Q: A tryptophan on one of the target's strands lies beneath the binder, with other aromatic side chains nearby. What are these two proteins?

A: The target is a DUF2490 domain-containing protein from Gloeobacterales, possibly just one domain of it, and the binder is a helical miniprotein of 73 residues. Every structure and every shift in binding described here is computed, with no measurement to confirm it.

Q: These are the starting sequences.

Target: MRWLWLTMVGVALAALPAQAQVQPGLVEDFQTWTRFGLRGRFAGTPHRWGVEVENRLRNGSREERQFLVRPFVTLGVSDRFSVNLGWAHFFTWPTQGNDIQVETRLFQDYIYTFPVERLSIGQRIRVEERWFEGASDVSLRVRYRLQFQHPLDAERRWLANLSDELFWNLNTPRNAPVGGYEQNRVIASIIHKLTPELSVEIGYQGNFNNRPAPRADQFDHDLLLYFTYDLAGR

Binder: MDFEEFFDVLENGTKEEIYEFFARIHLKGVLPYLEKAKDLLEERLEKGESMPDKIMLRFIKIFIEIVEEELKR

The two are predicted to dock like this:
Amino acid sequence: MRWLWLTMVGVALAALPAQAQVQPGLVEDFQTWTRFGLRGRFAGTPHRWGVEVENRLRNGSREERQFLVRPFVTLGVSDRFSVNLGWAHFFTWPTQGNDIQVETRLFQDYIYTFPVERLSIGQRIRVEERWFEGASDVSLRVRYRLQFQHPLDAERRWLANLSDELFWNLNTPRNAPVGGYEQNRVIASIIHKLTPELSVEIGYQGNFNNRPAPRADQFDHDLLLYFTYDLAGR
Amino acid sequence: MDFEEFFDVLENGTKEEIYEFFARIHLKGVLPYLEKAKDLLEERLEKGESMPDKIMLRFIKIFIEIVEEELKR
């Protein structure tokens, strides 16, 4: 267990310098990502359900880029280990043309979280099966997230959050994302537990997108506005 | 949202009343997003059959009911 954790942290840290390299012709944008989450618990079990609805604005946050709905269940396996099983529909507005592009996605999360004093260290591996309209086959993607959370107050009503996530496409179906390194997302945010039910997260995400030629790579500066209402919190 | 009620709660509410008011505003904010999902899926289903779209629409309607019921409390 300890060795796997150290290995995964080492891989994530080793990847960060390569992701920060500035490239000529880099395109930048400012986006706003707004998410509402609803959560509940399956009574008498360690298992939970959730749904997220999220809107993403591009081009200086002036136009719609994506909208998604993402229901999932969380299986509590142990105090430190959980599994998400989820399903999503993504609606993407292209920069040219009027046809909304739709992706159906299934995902499996494997989440290991452990404390070091008051610091919470989380690792998530996500495996995704993605069906893009018009694609020749299912697209496969793996994501790895390292997350640090620390309380800012004694009552743990305010948390600082820092995370880094890497994305790899495992294949190259026709009319779908190209295989290989895809994205790196770094988040710095503050989480406030406003009531037993409501958590609010406001943050910044730096999102590097490795886009296949001839498109330039893209770096997005994202304002994150995330709200989660937990029915089991009361 | 009634801005007059919002400012009245901010000026005259207890800490608990203020927090509860904000919690209910955010819960209300989920409904437009869920309705958007519903409308997008219904529009797609008018154009053709899709089992994934039908199932997701069913989930969305359930989530709308859950939010509406919670708002009555």
């Amino acid at each position: 267990m300890r060795w796997l954790w150290l290995t995964m942290v080492g891989v994530a840290l080793a990847a960060l310098p390569a992701q920060a390299q500035v490239q000529p012709g880099l395109v930048e944008d400012f986006q706003t990502w707004t998410r509402f989450g609803l959560r509940g618990r399956f009574a008498g079990t360690p298992h939970r359900w959730g749904v997220e609805v999220e809107n993403r604005l591009r081009n200086g946050s002036r136009e719609e880029r994506q909208f998604l709905v993402r229901p999932f269940v969380t299986l509590g396996v142990s105090d430190r280990f959980s599994v998400n099983l989820g399903w999503a529909h993504f609606f993407t507005w292209p920069t040219q043309g009027n046809d909304i592009q739709v992706e159906t996605r299934l995902f499996q999360d494997y989440i290991y979280t452990f404390p070091v004093e008051r610091l919470s260290i989380g690792q998530r591996i996500r495996v995704e099966e993605r069906w893009f309209e018009g694609a020749s086959d299912v697209s496969l993607r793996v994501r790895y997230r390292l997350q640090f959370q620390h309380p800012l107050d004694a009552e743990r009503r305010w948390l600082a959050n820092l995370s880094d996530e890497l994305f790899w496409n495992l294949n190259t179906p026709r009319n779908a994302p190209v295989g290989g390194y895809e994205q790196n997302r770094v988040i710095a945010s503050i989480i406030h537990k406003l009531t037993p039910e409501l958590s609010v997260e406001i943050g910044y995400q730096g999102n590097f997108n490795n886009r296949p030629a001839p498109r330039a790579d893209q770096f997005d500066h994202d304002l994150l506005l995330y709200f989660t209402y937990d029915l089991a919190g009361r | 949202m009634d801005f007059e009620e919002f400012f009245d709660v901010l000026e005259n509410g207890t800490k608990e009343e203020i927090y509860e008011f904000f919690a209910r505003i955010h819960l209300k904010g989920v409904l437009p997003y869920l309705e958007k999902a519903k409308d997008l899926l219904e529009e797609r289903l008018e154009k053709g059959e899709s089992m994934p779209d039908k199932i997701m629409l069913r989930f969305i309607k359930i989530f709308i009911e859950i939010v509406e019921e919670e708002l009555k409390r």

How do they meet?

A: The binder's second and third helices lie across the target's strands, which include that tryptophan, Trp87. In each trial, the edited residues are the binder's and the residues they touch are the target's.

Q: Trial 1 makes Leu41Arg and Phe63Leu. What happens?

A: Leu41 rests against Phe91, and Phe63 against Trp49, Val51 and Pro71. The variant ranks far worse than the start and cannot be placed reliably on the target. A charge beside Phe91 or a smaller side chain at 63 could each spoil a nonpolar contact.

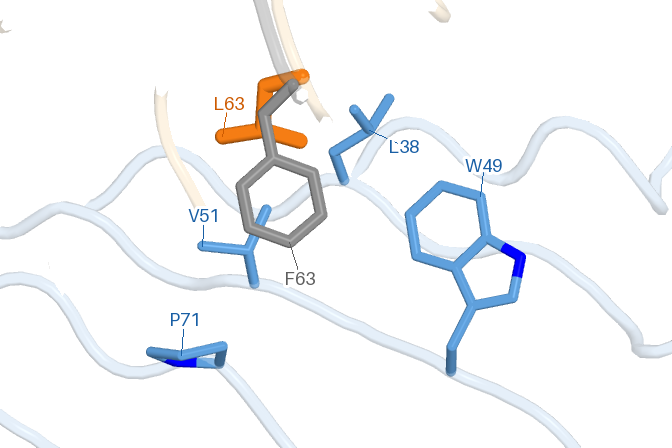
Phe63Leu is laid onto the earlier pose near target Trp49, Val51 and Pro71, with the old side chain gray, the new one orange and target residues blue. The close-ups each come from a single predicted structure, whose polar contacts are dashed; the text follows the consensus of the predictions, so the two can differ.

Q: Trial 2 tries Tyr33Phe and Pro52Ser?

A: Tyr33 contacts Phe36, Val53, Asn55 and Phe67, while Pro52 grazes Trp87 and His89. Predicted affinity rises, making this the best design so far. Phe33 trades Phe67 for Thr34, and Ser52 remains peripheral. Shedding a hydroxyl may suit this largely nonpolar patch, though the serine could also contribute.

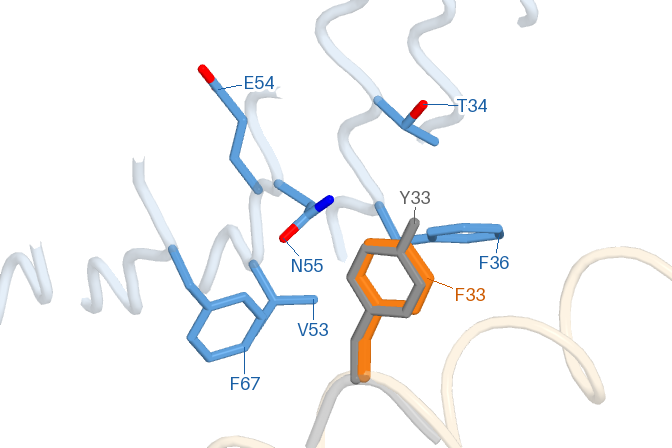
Tyr33Phe is shown with target Thr34, Phe36, Val53, Asn55 and Phe67.

Q: What about Phe33Leu and Glu70Arg in trial 3?

A: Phe33 covers Thr34, Phe36, Val53 and Asn55. Glu70 hydrogen-bonds to Tyr229, touches Leu231 and forms a salt bridge with Arg234. The pair is strongly disfavored by the calculation, which finds no dependable binding arrangement. Losing the ring may matter, as may setting a positive charge against Arg234.

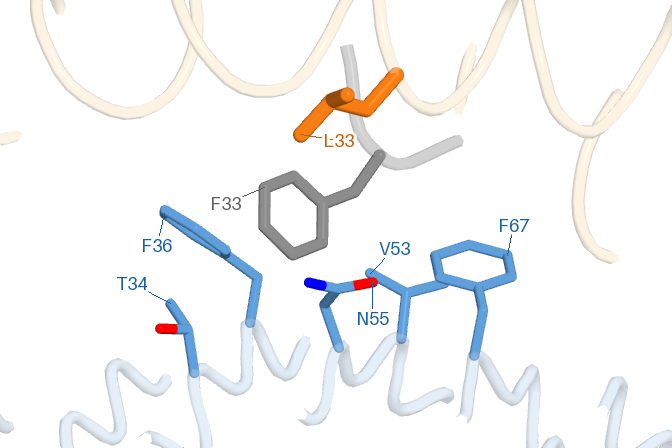
Phe33Leu is laid onto the earlier pose beside target Phe36, Val53 and Phe67.

Q: Trial 4 brings Tyr19His and His26Met?

A: Tyr19 leans on Leu194, and His26 on Leu198 and Phe227. The variant comes out ahead in the prediction, and both edits carry forward. His19 adds a hydrogen bond to the backbone of Leu194. Met26 keeps the same neighbors, which plausibly prefer its flexible, nonpolar chain. Elsewhere, the binder's Phe33 now reaches Phe67.

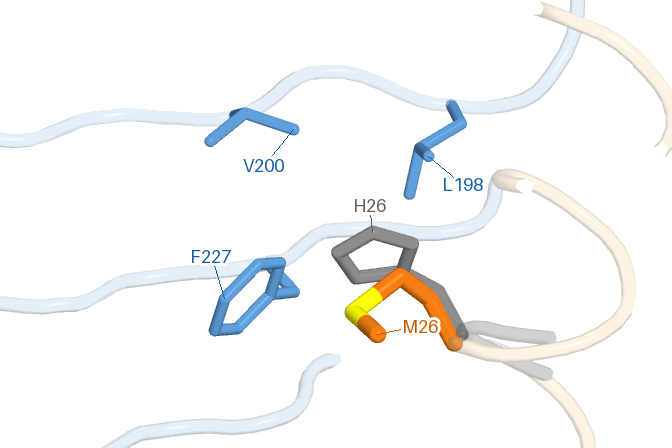
His26Met appears with target Leu198, Val200 and Phe227.

Q: And trial 5, His19Lys with Ile60Val?

A: His19 has its contact and hydrogen bond with Leu194, and Ile60 touches Val69. This ranks better and becomes the best design so far. Lys19 stays against Leu194 but loses the bond and approaches the like-charged Arg157, while Val60 only brushes Val69. Those changes do not explain the gain. New contacts from binder Leu40 to target Trp93 and binder Val67 to target Leu38 may reflect a closer overall fit.

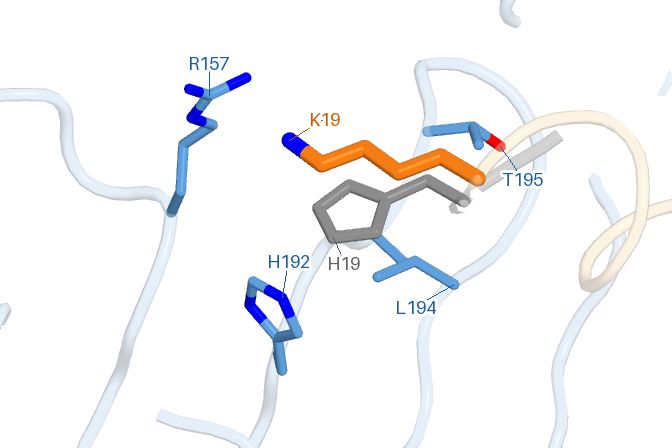
His19Lys is drawn among target Arg157, His192, Leu194 and Thr195.

Q: How do Leu27Tyr and Asp53Trp fare in trial 6?

A: Leu27 meets Tyr229, and Asp53 hydrogen-bonds to His89. The result is a predicted loss. Tyr27 still meets Tyr229, and the new tryptophan spreads over His89, Phe91 and Val102 without the hydrogen bond. Its extra surface may not repay that bond, or the bulkier pair may shift the binder, whose Lys19 leaves target Leu194.

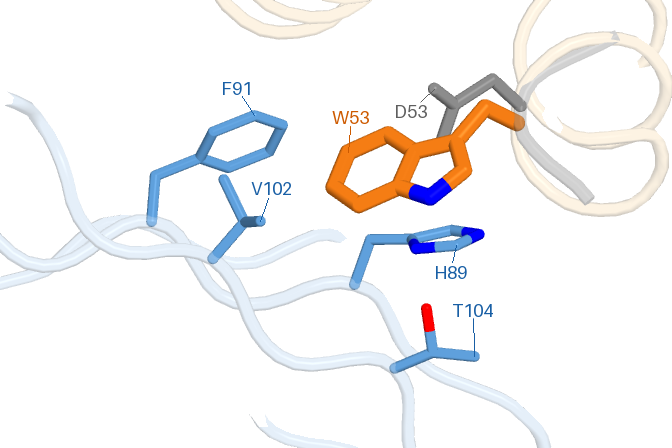
Asp53Trp is shown with target His89, Phe91, Val102 and Thr104.

Q: Trial 7 combines Phe33Ile and Phe63Leu?

A: Phe33 spans Thr34, Phe36, Val53, Asn55 and Phe67, and Phe63 spans Trp49, Val51 and Pro71. Predicted affinity falls. Ile33 retains only Val53 and Phe67, and Leu63 only Val51. Both remain hydrophobic, so the likely shortfall is the reach and flat face of a ring.

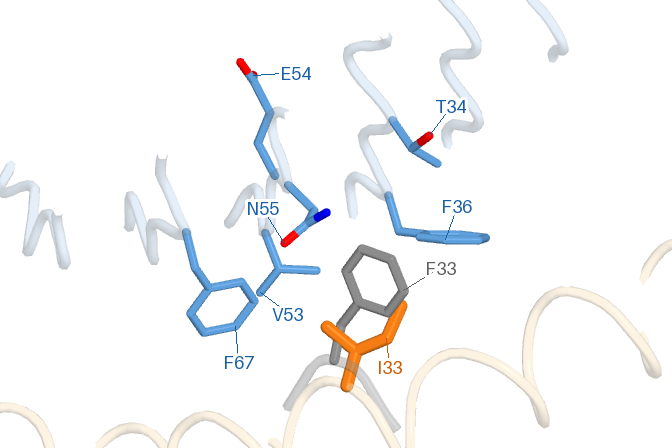
Phe33Ile appears beside target Thr34, Phe36, Val53, Asn55 and Phe67.

Q: What follows from Leu40Trp and Arg44Lys in trial 8?

A: Leu40 sits among Phe67, Phe91 and Trp93. Arg44 touches Val102 and forms a salt bridge with Glu133. The variant comes out far behind in the prediction. Trp40 keeps Phe91 and finds Ile100 but leaves Phe67 and Trp93, while Lys44 loses the salt bridge. Tryptophan may be too bulky here, and lysine may lack arginine's reach.

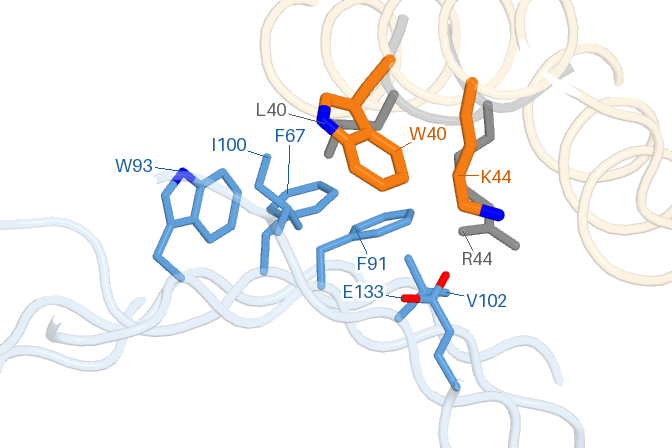
Leu40Trp and Arg44Lys are shown with target Phe67, Phe91, Trp93, Ile100, Val102 and Glu133.

Q: Trial 9 pairs Phe33Val with Phe63Gln?

A: The old rings cover the patches around Phe36 and Trp49, respectively. The predicted loss is large. Val33 holds only Val53 and Phe67, and Gln63 only Val51. This resembles trial 7, and the steeper drop may come from an even smaller residue at 33 or a polar amide on a nonpolar surface.

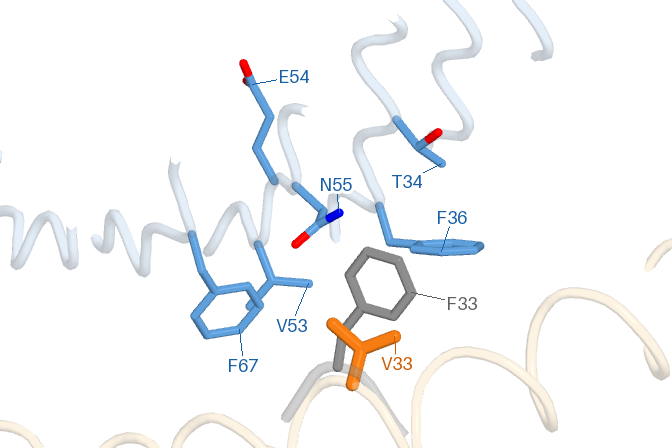
Phe33Val is drawn with target Thr34, Phe36, Val53, Asn55 and Phe67.

Q: What do Glu20Phe and Ala23Arg do in trial 10?

A: Glu20 skims Thr195, and Ala23 touches Leu198. The variant ranks about level with the best design so far, so neither edit is kept. Phe20 finds no lasting partner, and Arg23 leaves Leu198 to hydrogen-bond with Tyr229. The binder's Lys19 moves from target Leu194 to Thr195. Gains and losses may simply cancel.

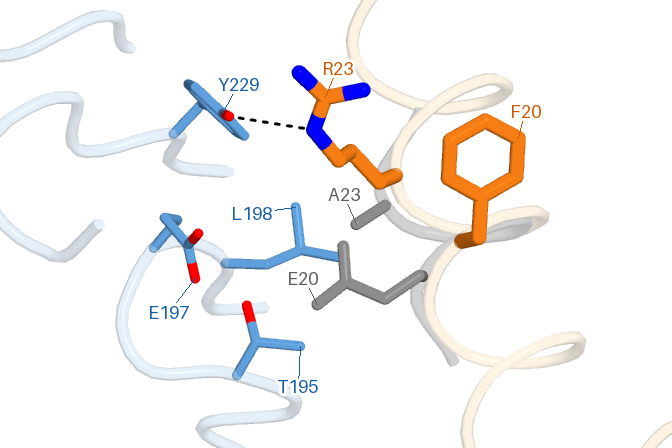
Ala23Arg and Glu20Phe appear with target Thr195, Glu197, Leu198 and Tyr229.

Q: And Met56Val with Arg73Trp, in trial 11?

A: Met56 stretches across Val69, Pro71, Trp87, Ala88 and His89, while Arg73 lies near the like-charged Arg234. The pair is disfavored by the calculation. Val56 reaches only Trp87 and His89, and Trp73 hardly meets Arg234. Valine may give up methionine's coverage with nothing in return, though the tryptophan could share the cost.

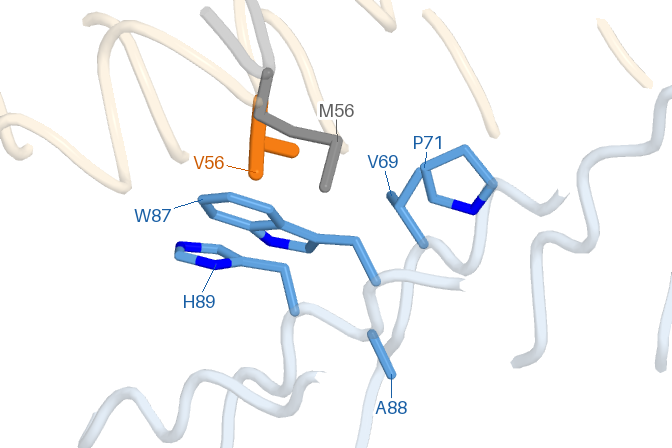
Met56Val is shown with target Val69, Pro71, Trp87, Ala88 and His89.

Q: Trial 12 makes Lys36Arg and Met56Thr?

A: Lys36 hydrogen-bonds to Asn55, pairs with Glu64 and rests on Phe67. Met56 fills the patch around Trp87. Predicted affinity is essentially unchanged, and the edits are dropped. Arg36 keeps Glu64 and Phe67 but exchanges Asn55 for Trp93. Thr56 hydrogen-bonds to Trp87 and His89, and binder Ser52 to target Thr104. These bonds may offset the lost packing in a way valine cannot.

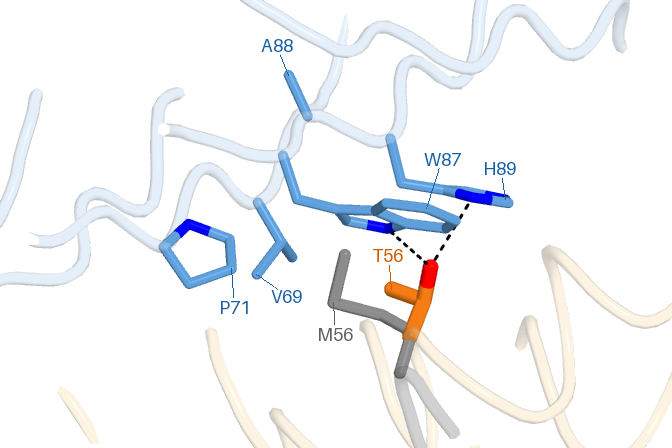
Met56Thr is drawn with target Val69, Pro71, Trp87, Ala88 and His89.

Q: What about Leu40Phe and Leu41Ala in trial 13?

A: Both leucines touch Phe91, and Leu40 also meets Phe67 and Trp93. The variant ranks much worse. Phe40 keeps those partners and adds Ile100, but Ala41 scarcely reaches Phe91. The cost may come from uncovering Phe91, or from a ring at 40 nudging the helix, since binder Phe33 and Ala37 also lose contact with target Thr34 and Val69, respectively.

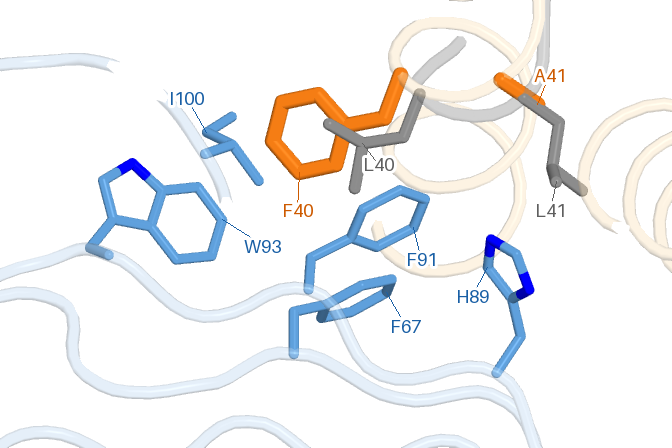
Leu40Phe and Leu41Ala appear with target Phe67, His89, Phe91, Trp93 and Ile100.

Q: Trial 14 tries Lys19Phe and Arg73Tyr?

A: Lys19 touches Leu194 near Arg157, and Arg73 is close to Arg234. The design comes out behind in the prediction. Phe19 keeps Leu194, while Tyr73 has no consistent contact. Both like-charge pairings are gone, so the contacts do not explain the loss. These positions may simply prefer more polar side chains.

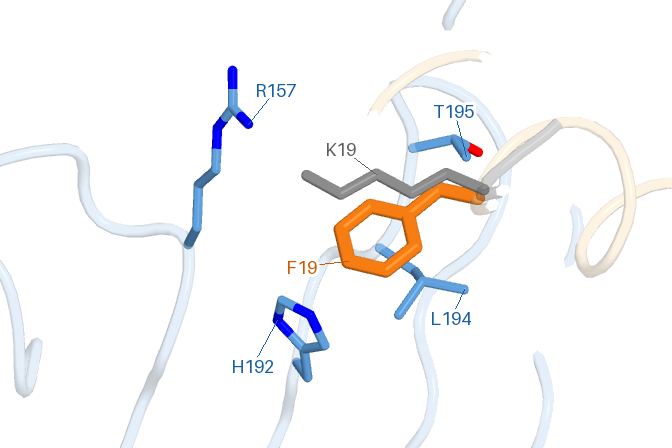
Lys19Phe is shown among target Arg157, His192, Leu194 and Thr195.

Q: How do Met56Trp and Phe63Glu fare in trial 15?

A: Met56 lies over the Trp87 patch and Phe63 over the Trp49 patch, with both touching Pro71. Predicted affinity falls sharply, and no trustworthy complex emerges. A rigid tryptophan may not fit where methionine bends, and glutamate would put a charge against nonpolar residues.

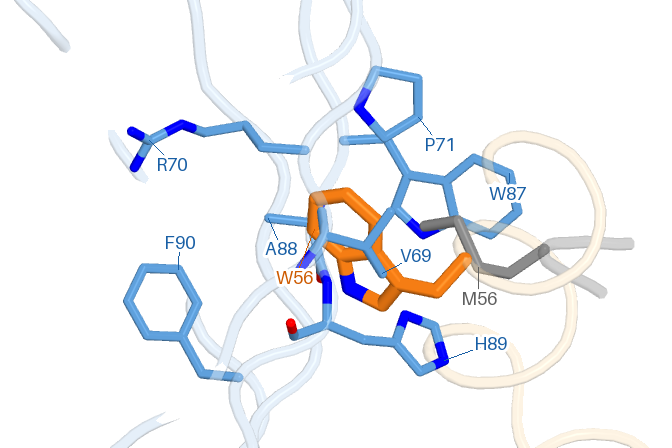
Met56Trp is laid onto the earlier pose near target Val69, Pro71, Trp87 and His89.

Q: Which design is best overall?

A: The one from trial 5, which carries Tyr19Lys, His26Met, Tyr33Phe, Pro52Ser and Ile60Val. It ranks far better than the start, and its interface is predicted with confidence.

Final binder: MDFEEFFDVLENGTKEEIKEFFARIMLKGVLPFLEKAKDLLEERLEKGESMSDKIMLRFVKIFIEIVEEELKR

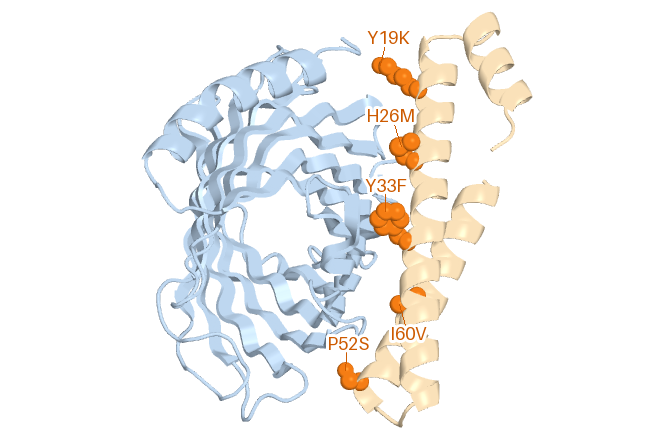
The final complex shows the target in pale blue and the binder in pale orange, with side chains that differ from the start as orange spheres.

Q: What does this target want from a binder?

A: The edits come in pairs, so individual preferences are inferences. The predictions favor phenylalanine at binder positions 33 and 63, over the target's Phe36 and Trp49 patches, and leucines at 40 and 41 against target Phe91. Methionine suits position 26, beside target Leu198 and Phe227. It also suits 56, beside target Trp87, where a hydrogen-bonding threonine appears tolerable.

Around that core, the favored design keeps polar links from binder Lys36 to target Glu64, Arg44 to Glu133, Asp53 to His89 and Glu70 to Arg234. The predictions argue against shrinking either ring, enlarging position 40, putting charge at 41 or 63, or breaking those links. Aromatic replacements for binder Lys19 and Arg73 also bring no predicted gain, even though they remove a nearby like charge.